Single-residue changes in a nanobody against Partition protein C

The target was bacterial Partition protein C: MAMTEKRATVTVPIVRELASAGAIESVVVRMDEAGQGLIAVIRTAAGERIFSAARTGVRYFQSVDGAISALQVCGLSKFEVDANGWVPRTKRGKQTELDI

Starting nanobody, numbered sequentially along the chain: QVQLVESGGGLVQAGGSLRLSCAASGFLSDNYIMHWYRQAPGKEREWVAAILSEDDSTHYADSVKGRFTISRDNAKNTVYLQMNSLKPEDTAVYYCNVFNIDEGDTTTRYWGQGTQVTVSS

The predicted pose of the binder on its target:
Amino acid sequence: MAMTEKRATVTVPIVRELASAGAIESVVVRMDEAGQGLIAVIRTAAGERIFSAARTGVRYFQSVDGAISALQVCGLSKFEVDANGWVPRTKRGKQTELDI
Amino acid sequence: QVQLVESGGGLVQAGGSLRLSCAASGFLSDNYIMHWYRQAPGKEREWVAAILSEDDSTHYADSVKGRFTISRDNAKNTVYLQMNSLKPEDTAVYYCNVFNIDEGDTTTRYWGQGTQVTVSS
Repeated sequence: MAMTEKRATVTVPIVRELASAGAIESVVVRMDEAGQGLIAVIRTAAGERIFSAARTGVRYFQSVDGAISALQVCGLSKFEVDANGWVPRTKRGKQTELDI
Repeated sequence: QVQLVESGGGLVQAGGSLRLSCAASGFLSDNYIMHWYRQAPGKEREWVAAILSEDDSTHYADSVKGRFTISRDNAKNTVYLQMNSLKPEDTAVYYCNVFNIDEGDTTTRYWGQGTQVTVSS
């Protein structure tokens, strides 16, 4: 997909601030439409925004555990996972690697 | 540094209205969240409303939705809280708070001194 992206995003500091205020209505972790990895969709009264590690860039997670870790840093502990189209890391053949 | 100066508090009868102002002086980036909090005697400070400078989106605590409106004056670094249909349980000291995010994603937080709102029956 070599075209202009027009998806609204939200960064870690803002998500943490809104979460602490109780303004986050829901969070869904799901496969991105382009198949680049998992994204976190943050819903507030102002609509949905995609979790970003930088002001302009979507954060792609390569595991559900990684997504959970990042969301927990923001103070979020309740979210939905839509696993449609996702292949869990445990099926990638490196079971003996240390979990970091 | 940023100083926040709140004004507009006072005594008002239930059902009445007040407009609080929060004027920021000093350096703010173009990316911040302005909040109102309140604290009634003997209670925990509670969040009331927020406005994001980036897109002026607004957020409200359930207890004030439909009665309070947060807004921002783009030219003045001033944020307002219009409080309508006031109830005795809205009696509190109201605090302005800014959460500022600079270009390096460094965050800073500033508090105002608070303004008293008293709603009588």

Nothing was measured at the bench; all structures and effects on binding were computed predictions.

(1) The L52T mutant was examined for binding to the target, and the prediction was a large loss relative to the starting design. Binder Leu52, in CDR2, had only grazed Ile14 and Leu18 on a target helix, yet with threonine the nanobody could not be placed on the target with confidence. A smaller, more polar side chain may have been a poor neighbour for these hydrophobic residues. The starting design remained the current lead.

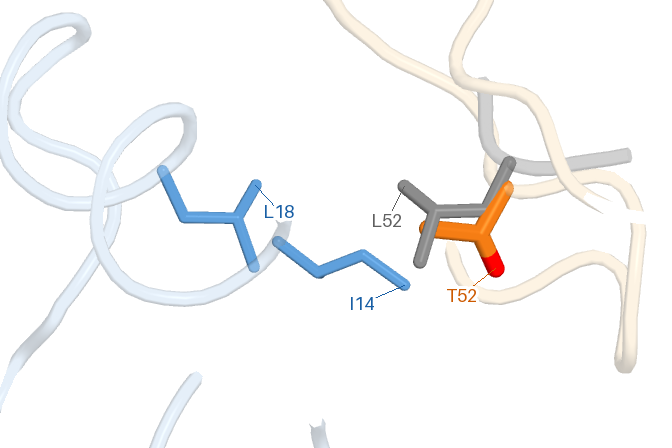
The L52T change, with the old side chain in gray, the new one in orange, and target Ile14 and Leu18 in blue. Here and below, any dashes link polar atoms that lie close in one sampled model; the text counts only contacts that most of the models share.

(2) The I33W mutant was predicted to be a far worse binder than the current lead. Ile33, in the binder's CDR1, had rested against target Ile14 and Glu17, whereas the tryptophan version gave no reliable model of the complex. The indole ring was probably too bulky for a position so close to the helix. Ile33 was retained.

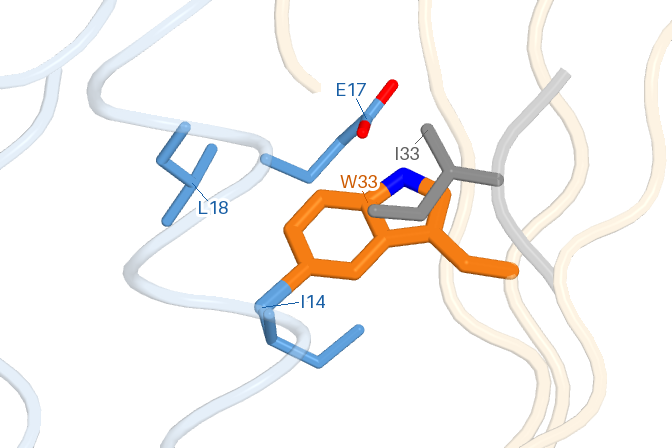
The I33W change beside target Ile14, Glu17 and Leu18.

(3) With F99L, the modelled association with the target improved. Binder Phe99, in CDR3, had lain against target Pro13 and Glu17, and leucine kept only the contact with Glu17. Elsewhere, binder Leu52 settled onto target Ile14, while binder His35 stopped packing against Glu17. A smaller side chain that was still hydrophobic may have let the target helix seat more comfortably, even at the cost of some contact. This mutant became the current lead.

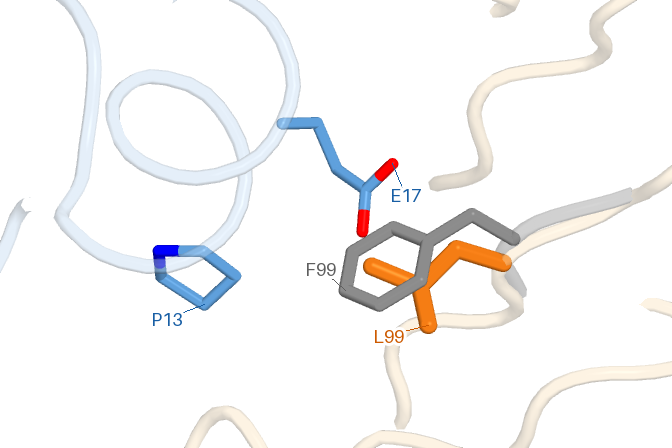
The F99L change with target Pro13 and Glu17.

(4) For the S57W mutant, the computed result was a gain in binding over the current lead. Ser57, in the binder's CDR2, had formed a hydrogen bond with target Arg49. Tryptophan instead spread across target Leu18, Thr44, Ala46 and Arg49 and made a hydrogen bond to the Ala46 backbone, while binder His59 gained a hydrogen bond to Thr44. The indole offered both a broad nonpolar face and an NH donor, which probably suited this meeting place of helix, strands and loop. The change was carried forward with F99L.

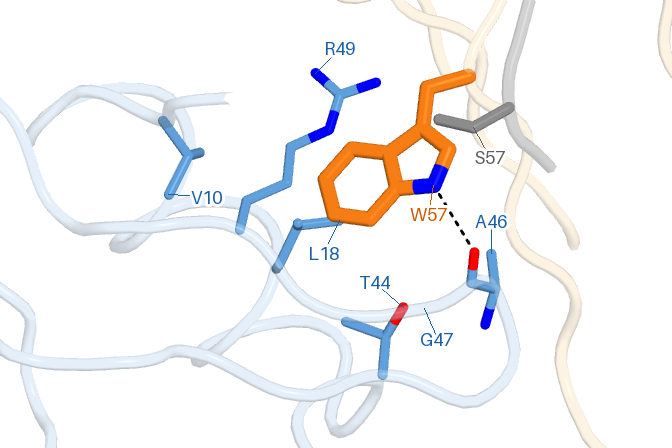
The S57W change among target Val10, Leu18, Thr44, Ala46, Gly47 and Arg49.

(5) The W57L mutant was expected to bind the target far less well than the current lead. Binder Trp57 had covered target Leu18, Thr44, Ala46 and Arg49, but with leucine no dependable binding arrangement emerged. Hydrophobic character alone appeared insufficient here, since leucine had neither the reach of the indole nor a side-chain donor for the Ala46 backbone. Trp57 was kept.

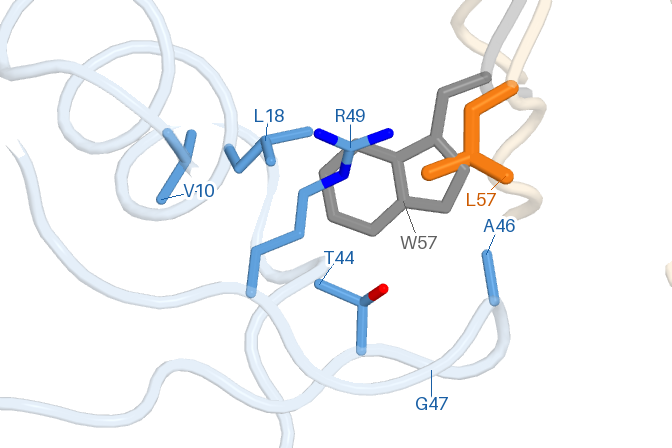
The W57L change with nearby target residues, including Leu18, Thr44, Ala46 and Arg49.

(6) With R109G, the predicted association deteriorated sharply. Arg109, in the binder's CDR3, had formed a salt bridge with Glu17 on the target helix, and glycine made no lasting contact with the target. Removal of the charge pair was the likeliest cause, although glycine could also have made the binder's backbone more flexible. The change was discarded.

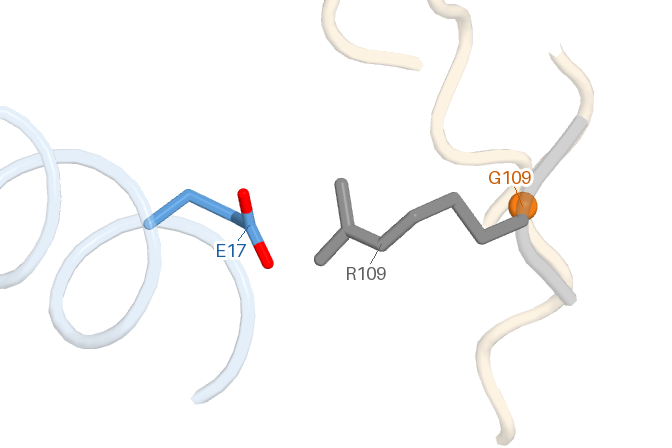
The R109G change opposite target Glu17.

(7) Binding computed for the R109L mutant showed a large loss relative to the current lead. Leucine could not reproduce the salt bridge from binder Arg109 to target Glu17, and the position of the nanobody on the target became uncertain. Together with the glycine result, this suggested that the site needed the charge and reach of arginine, for which nonpolar bulk was no substitute. Arg109 stayed.

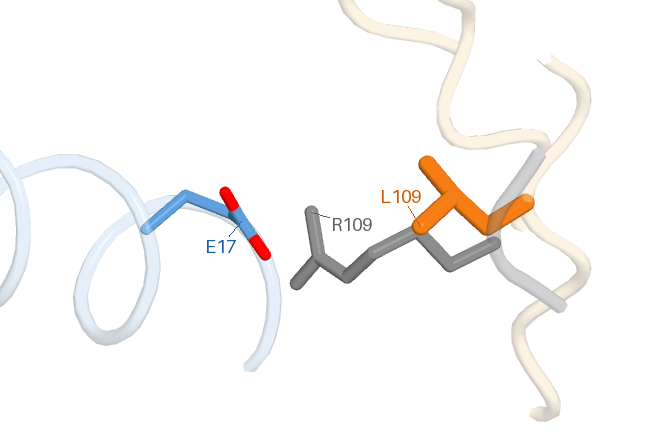
The R109L change with target Glu17.

(8) The D55E mutant was modelled as a much poorer binder than the current lead. Binder Asp55, in CDR2, had formed a salt bridge with target Arg49, and glutamate preserved it. However, binder Trp57 lost its packing on target Thr44 and its hydrogen bond to the Ala46 backbone, while picking up target Val10; binder His59 also lost its hydrogen bond to Thr44. Accommodating one extra methylene in the salt bridge may have displaced the neighbouring part of the loop. Asp55 was retained.

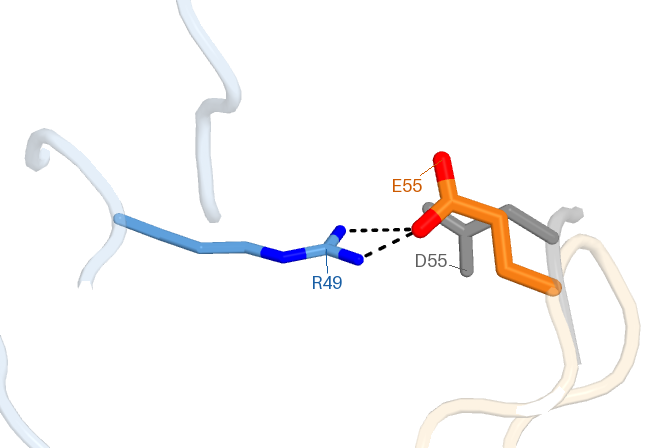
The D55E change next to target Arg49.

(9) With L52F, association with the target weakened in the prediction. Binder Leu52 had packed against target Ile14, and phenylalanine reached both Ile14 and Leu18. The contacts did not explain the loss, but the case showed that touching more hydrophobic surface did not guarantee a better design. The current lead was unchanged.

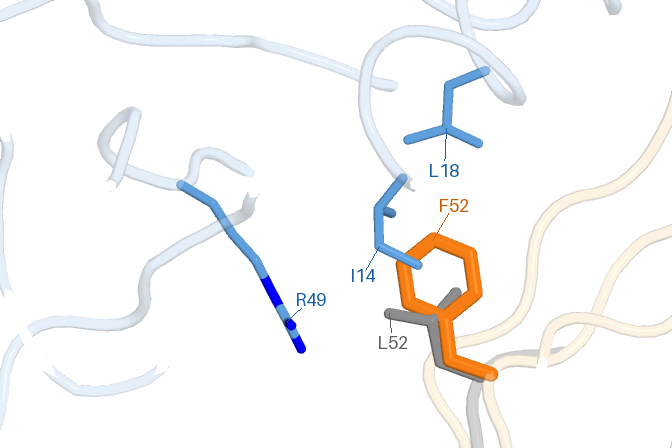
The L52F change with target Ile14, Leu18 and Arg49.

(10) For the E54N mutant, predicted binding was roughly on a par with that of the current lead. Glu54, in the binder's CDR2, had only brushed Arg55 of the target, and asparagine had no persistent partner there. Binder Trp57 gained a contact with target Val10. The negative charge at position 54 apparently contributed little, despite lying near an arginine. The change was not carried forward.

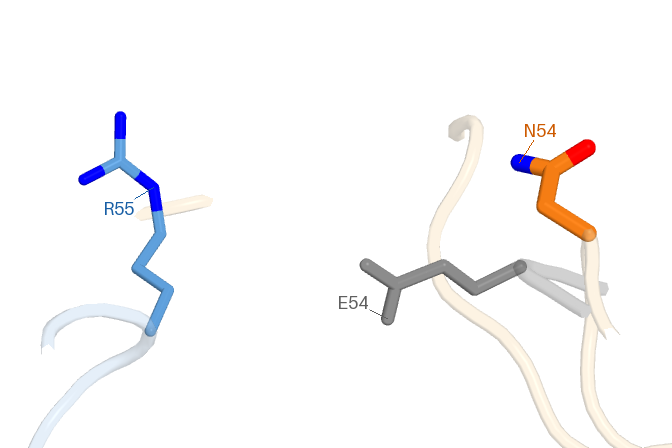
The E54N change near target Arg55.

(11) The N31E mutant was predicted to be a worse binder than the current lead. Asn31, in the binder's CDR1, had leaned on target Arg55. Glutamate formed no salt bridge with that arginine and instead made a hydrogen bond to target Thr11, while binder Trp57 again reached target Val10. These new contacts may not have repaid the loss of the old one or the cost of bringing a charge to the interface. Asn31 was kept.

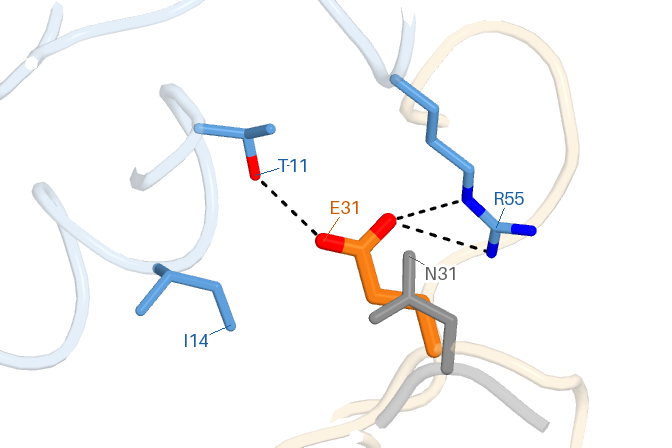
The N31E change with target Thr11, Ile14 and Arg55.

(12) With N31D, the computed association deteriorated. Aspartate, although almost the same shape as binder Asn31, gave up the contact with target Arg55 and found no stable replacement. Binder Trp57 once more touched target Val10. Since both acidic residues had fared worse than the neutral amide, charge seemed a likelier cause than side-chain length. The current lead stood.

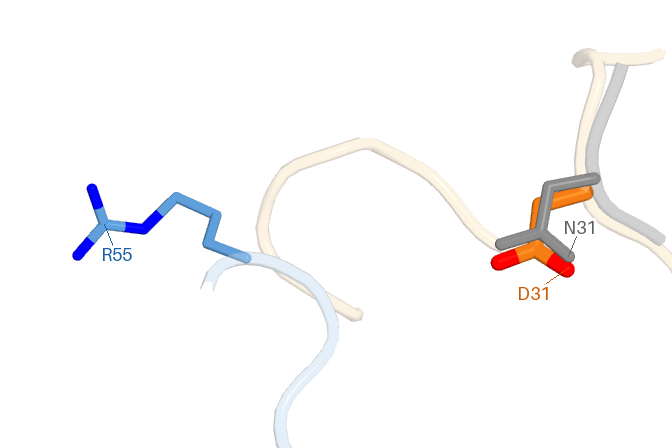
The N31D change beside target Arg55.

(13) The N100L mutant was examined next, and the prediction was a gain in binding over the current lead. Neither asparagine nor leucine at this position in the binder's CDR3 made sustained contact with the target, and the only difference at the interface was the loss of the hydrogen bond between binder His59 and target Thr44. The contacts therefore did not account for the gain; an indirect effect on the shape of CDR3 was one possibility. N100L joined F99L and S57W in the current lead.

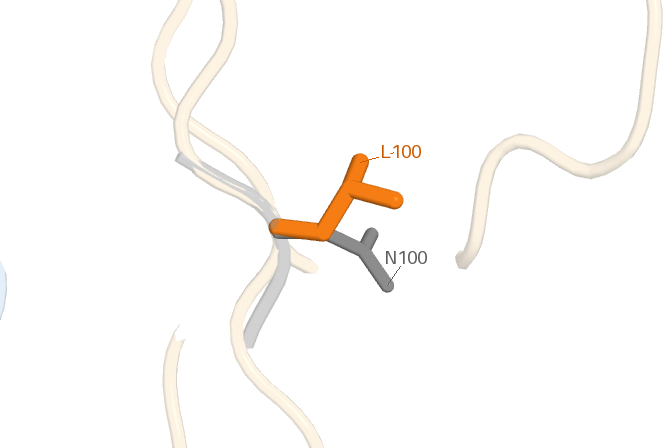
The N100L change, with no target residue close enough to be drawn.

(14) The L99Q mutant was expected to be a far weaker binder than the current lead. Binder Leu99 had sat against target Glu17, whereas glutamine left the complex without a trustworthy model. Both phenylalanine and leucine had supported a defined interface, so this position probably favored a nonpolar side chain. An amide could have been costly to shield from water without suitable hydrogen-bond partners. Leu99 was retained.

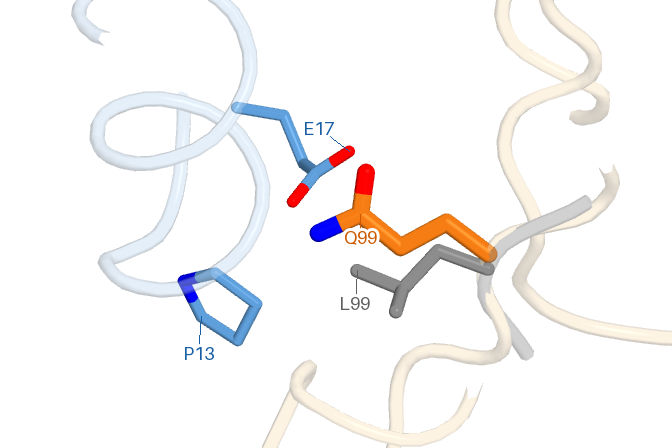
The L99Q mutant laid onto the earlier design's pose, with target Pro13 and Glu17.

(15) With H59F, the modelled association declined. His59, in the binder's CDR2, had contacted target Leu18 and Thr44, and phenylalanine kept both while adding Ala23 and Ala46. The hydrogen bond to Thr44 was already absent from the current lead, so its loss could not explain the result. The smaller, more polar imidazole may simply have matched this site better, although the contacts did not establish why. The change was dropped.

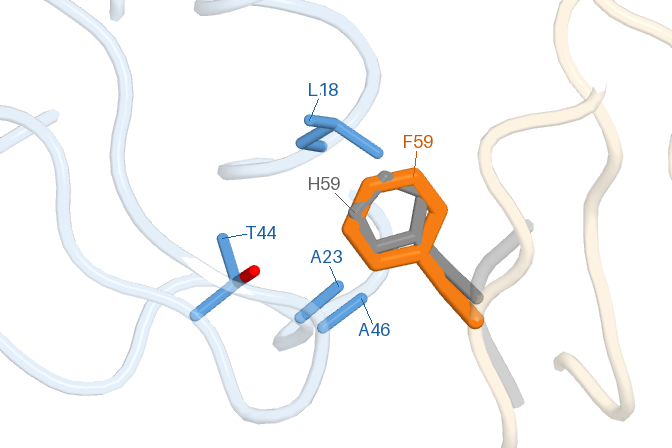
The H59F change among target Leu18, Ala23, Thr44 and Ala46.

(16) For the L52Y mutant, the computed result was near parity in binding with the current lead. Tyrosine lay against target Ile14, as binder Leu52 had done. An aromatic ring could thus be accommodated, and bulk alone was unlikely to explain the earlier loss with phenylalanine. No contact revealed why the hydroxyl group made a difference. The current lead kept Leu52.

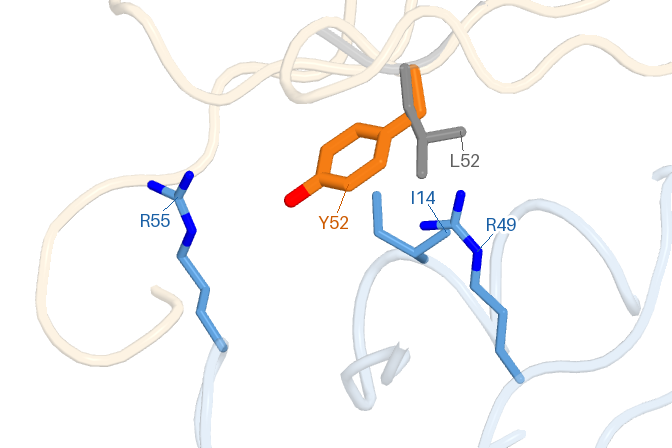
The L52Y change with target Ile14, Arg49 and Arg55.

(17) The H59V mutant was predicted to bind much less well than the current lead. Valine kept the contact that binder His59 had made with target Thr44 but no longer reached Leu18. Binder Trp57 also lost its hydrogen bond to the backbone of target Ala46, although binder His35 regained its packing against target Glu17. The short, branched side chain probably left the site underfilled and may have given Trp57 less support. His59 was retained.

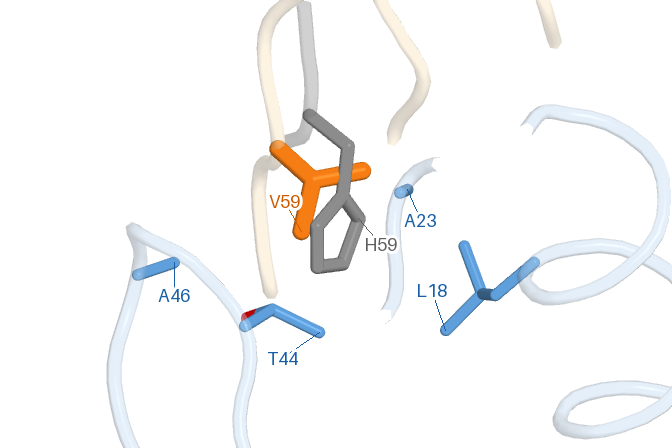
The H59V change beside target Leu18, Ala23, Thr44 and Ala46.

(18) With W57E, the predicted association deteriorated greatly. Glutamate at binder position 57 formed a salt bridge with target Arg49 and still touched Ala46, but the tryptophan's contacts with target Leu18 and Thr44 disappeared, as did its backbone hydrogen bond. A new charge pair apparently could not replace the broad coverage of the indole, perhaps because binder Asp55 already supplied a partner for Arg49. Trp57 remained in place.

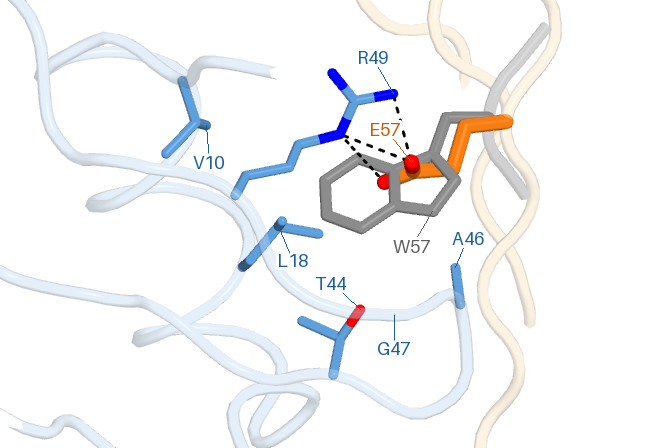
The W57E change with surrounding target residues, including Leu18, Thr44, Ala46 and Arg49.

(19) Binding modelled for the L52I mutant was about level with that of the current lead. Isoleucine preserved the contact between binder position 52 and target Ile14. Because isoleucine and threonine both branch at the beta carbon, the earlier loss with threonine more plausibly reflected small size or polarity than branching, although that change had been made in the starting design. L52I was not adopted.

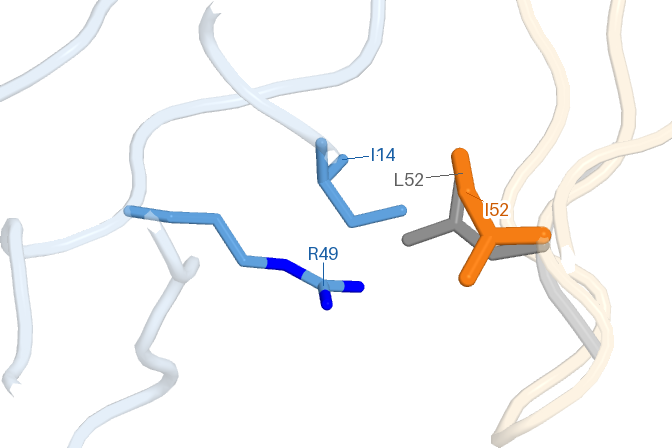
The L52I change with target Ile14 and Arg49.

The best design overall was F99L+S57W+N100L, which had a confidently modelled interface and was predicted to bind far better than the starting nanobody.

Its sequence was: QVQLVESGGGLVQAGGSLRLSCAASGFLSDNYIMHWYRQAPGKEREWVAAILSEDDWTHYADSVKGRFTISRDNAKNTVYLQMNSLKPEDTAVYYCNVLLIDEGDTTTRYWGQGTQVTVSS

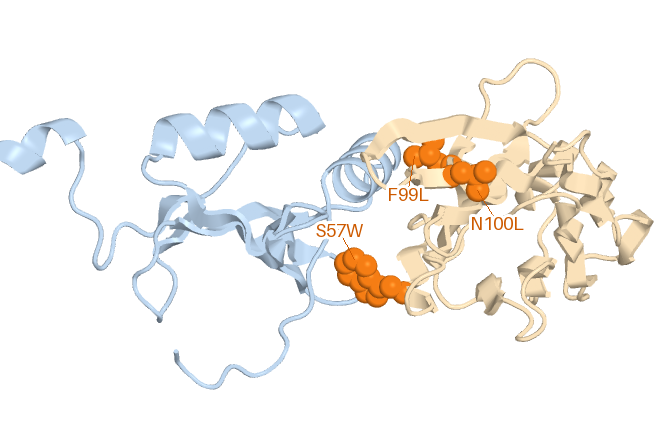
The whole final complex, with the target in pale blue, the binder in pale orange, and the side chains that differ from the start as orange spheres.

Along the target helix, the predictions favored moderately sized nonpolar side chains together with polar partners for Glu17. Binder Ile33, Leu52, Leu99 and Ile101 between them covered target Pro13, Ile14 and Glu17, while binder His35 gave Glu17 a hydrogen bond and Arg109 gave it a salt bridge. Binder Asp105 and Thr107 also met target Pro13, and framework Trp47 met target Ala21 and Ala23, although these positions were never varied. Leucine was preferred at binder position 99, and position 52 accepted leucine, isoleucine or tyrosine about equally. Leucine was also favored over asparagine at position 100, without any steady contact of its own.

On the adjoining target surface formed by Leu18, Thr44, Ala46 and Arg49, the predictions favored three CDR2 residues: tryptophan at 57 for broad packing and a backbone hydrogen bond, histidine at 59 against Leu18 and Thr44, and the short acidic side chain of Asp55 paired with Arg49. The binder changes they disfavored were smaller side chains at 57, valine or phenylalanine at 59, a longer acid at 55, threonine or phenylalanine at 52, tryptophan at 33, an acid at 31, glutamine at 99, and removal of the arginine at 109.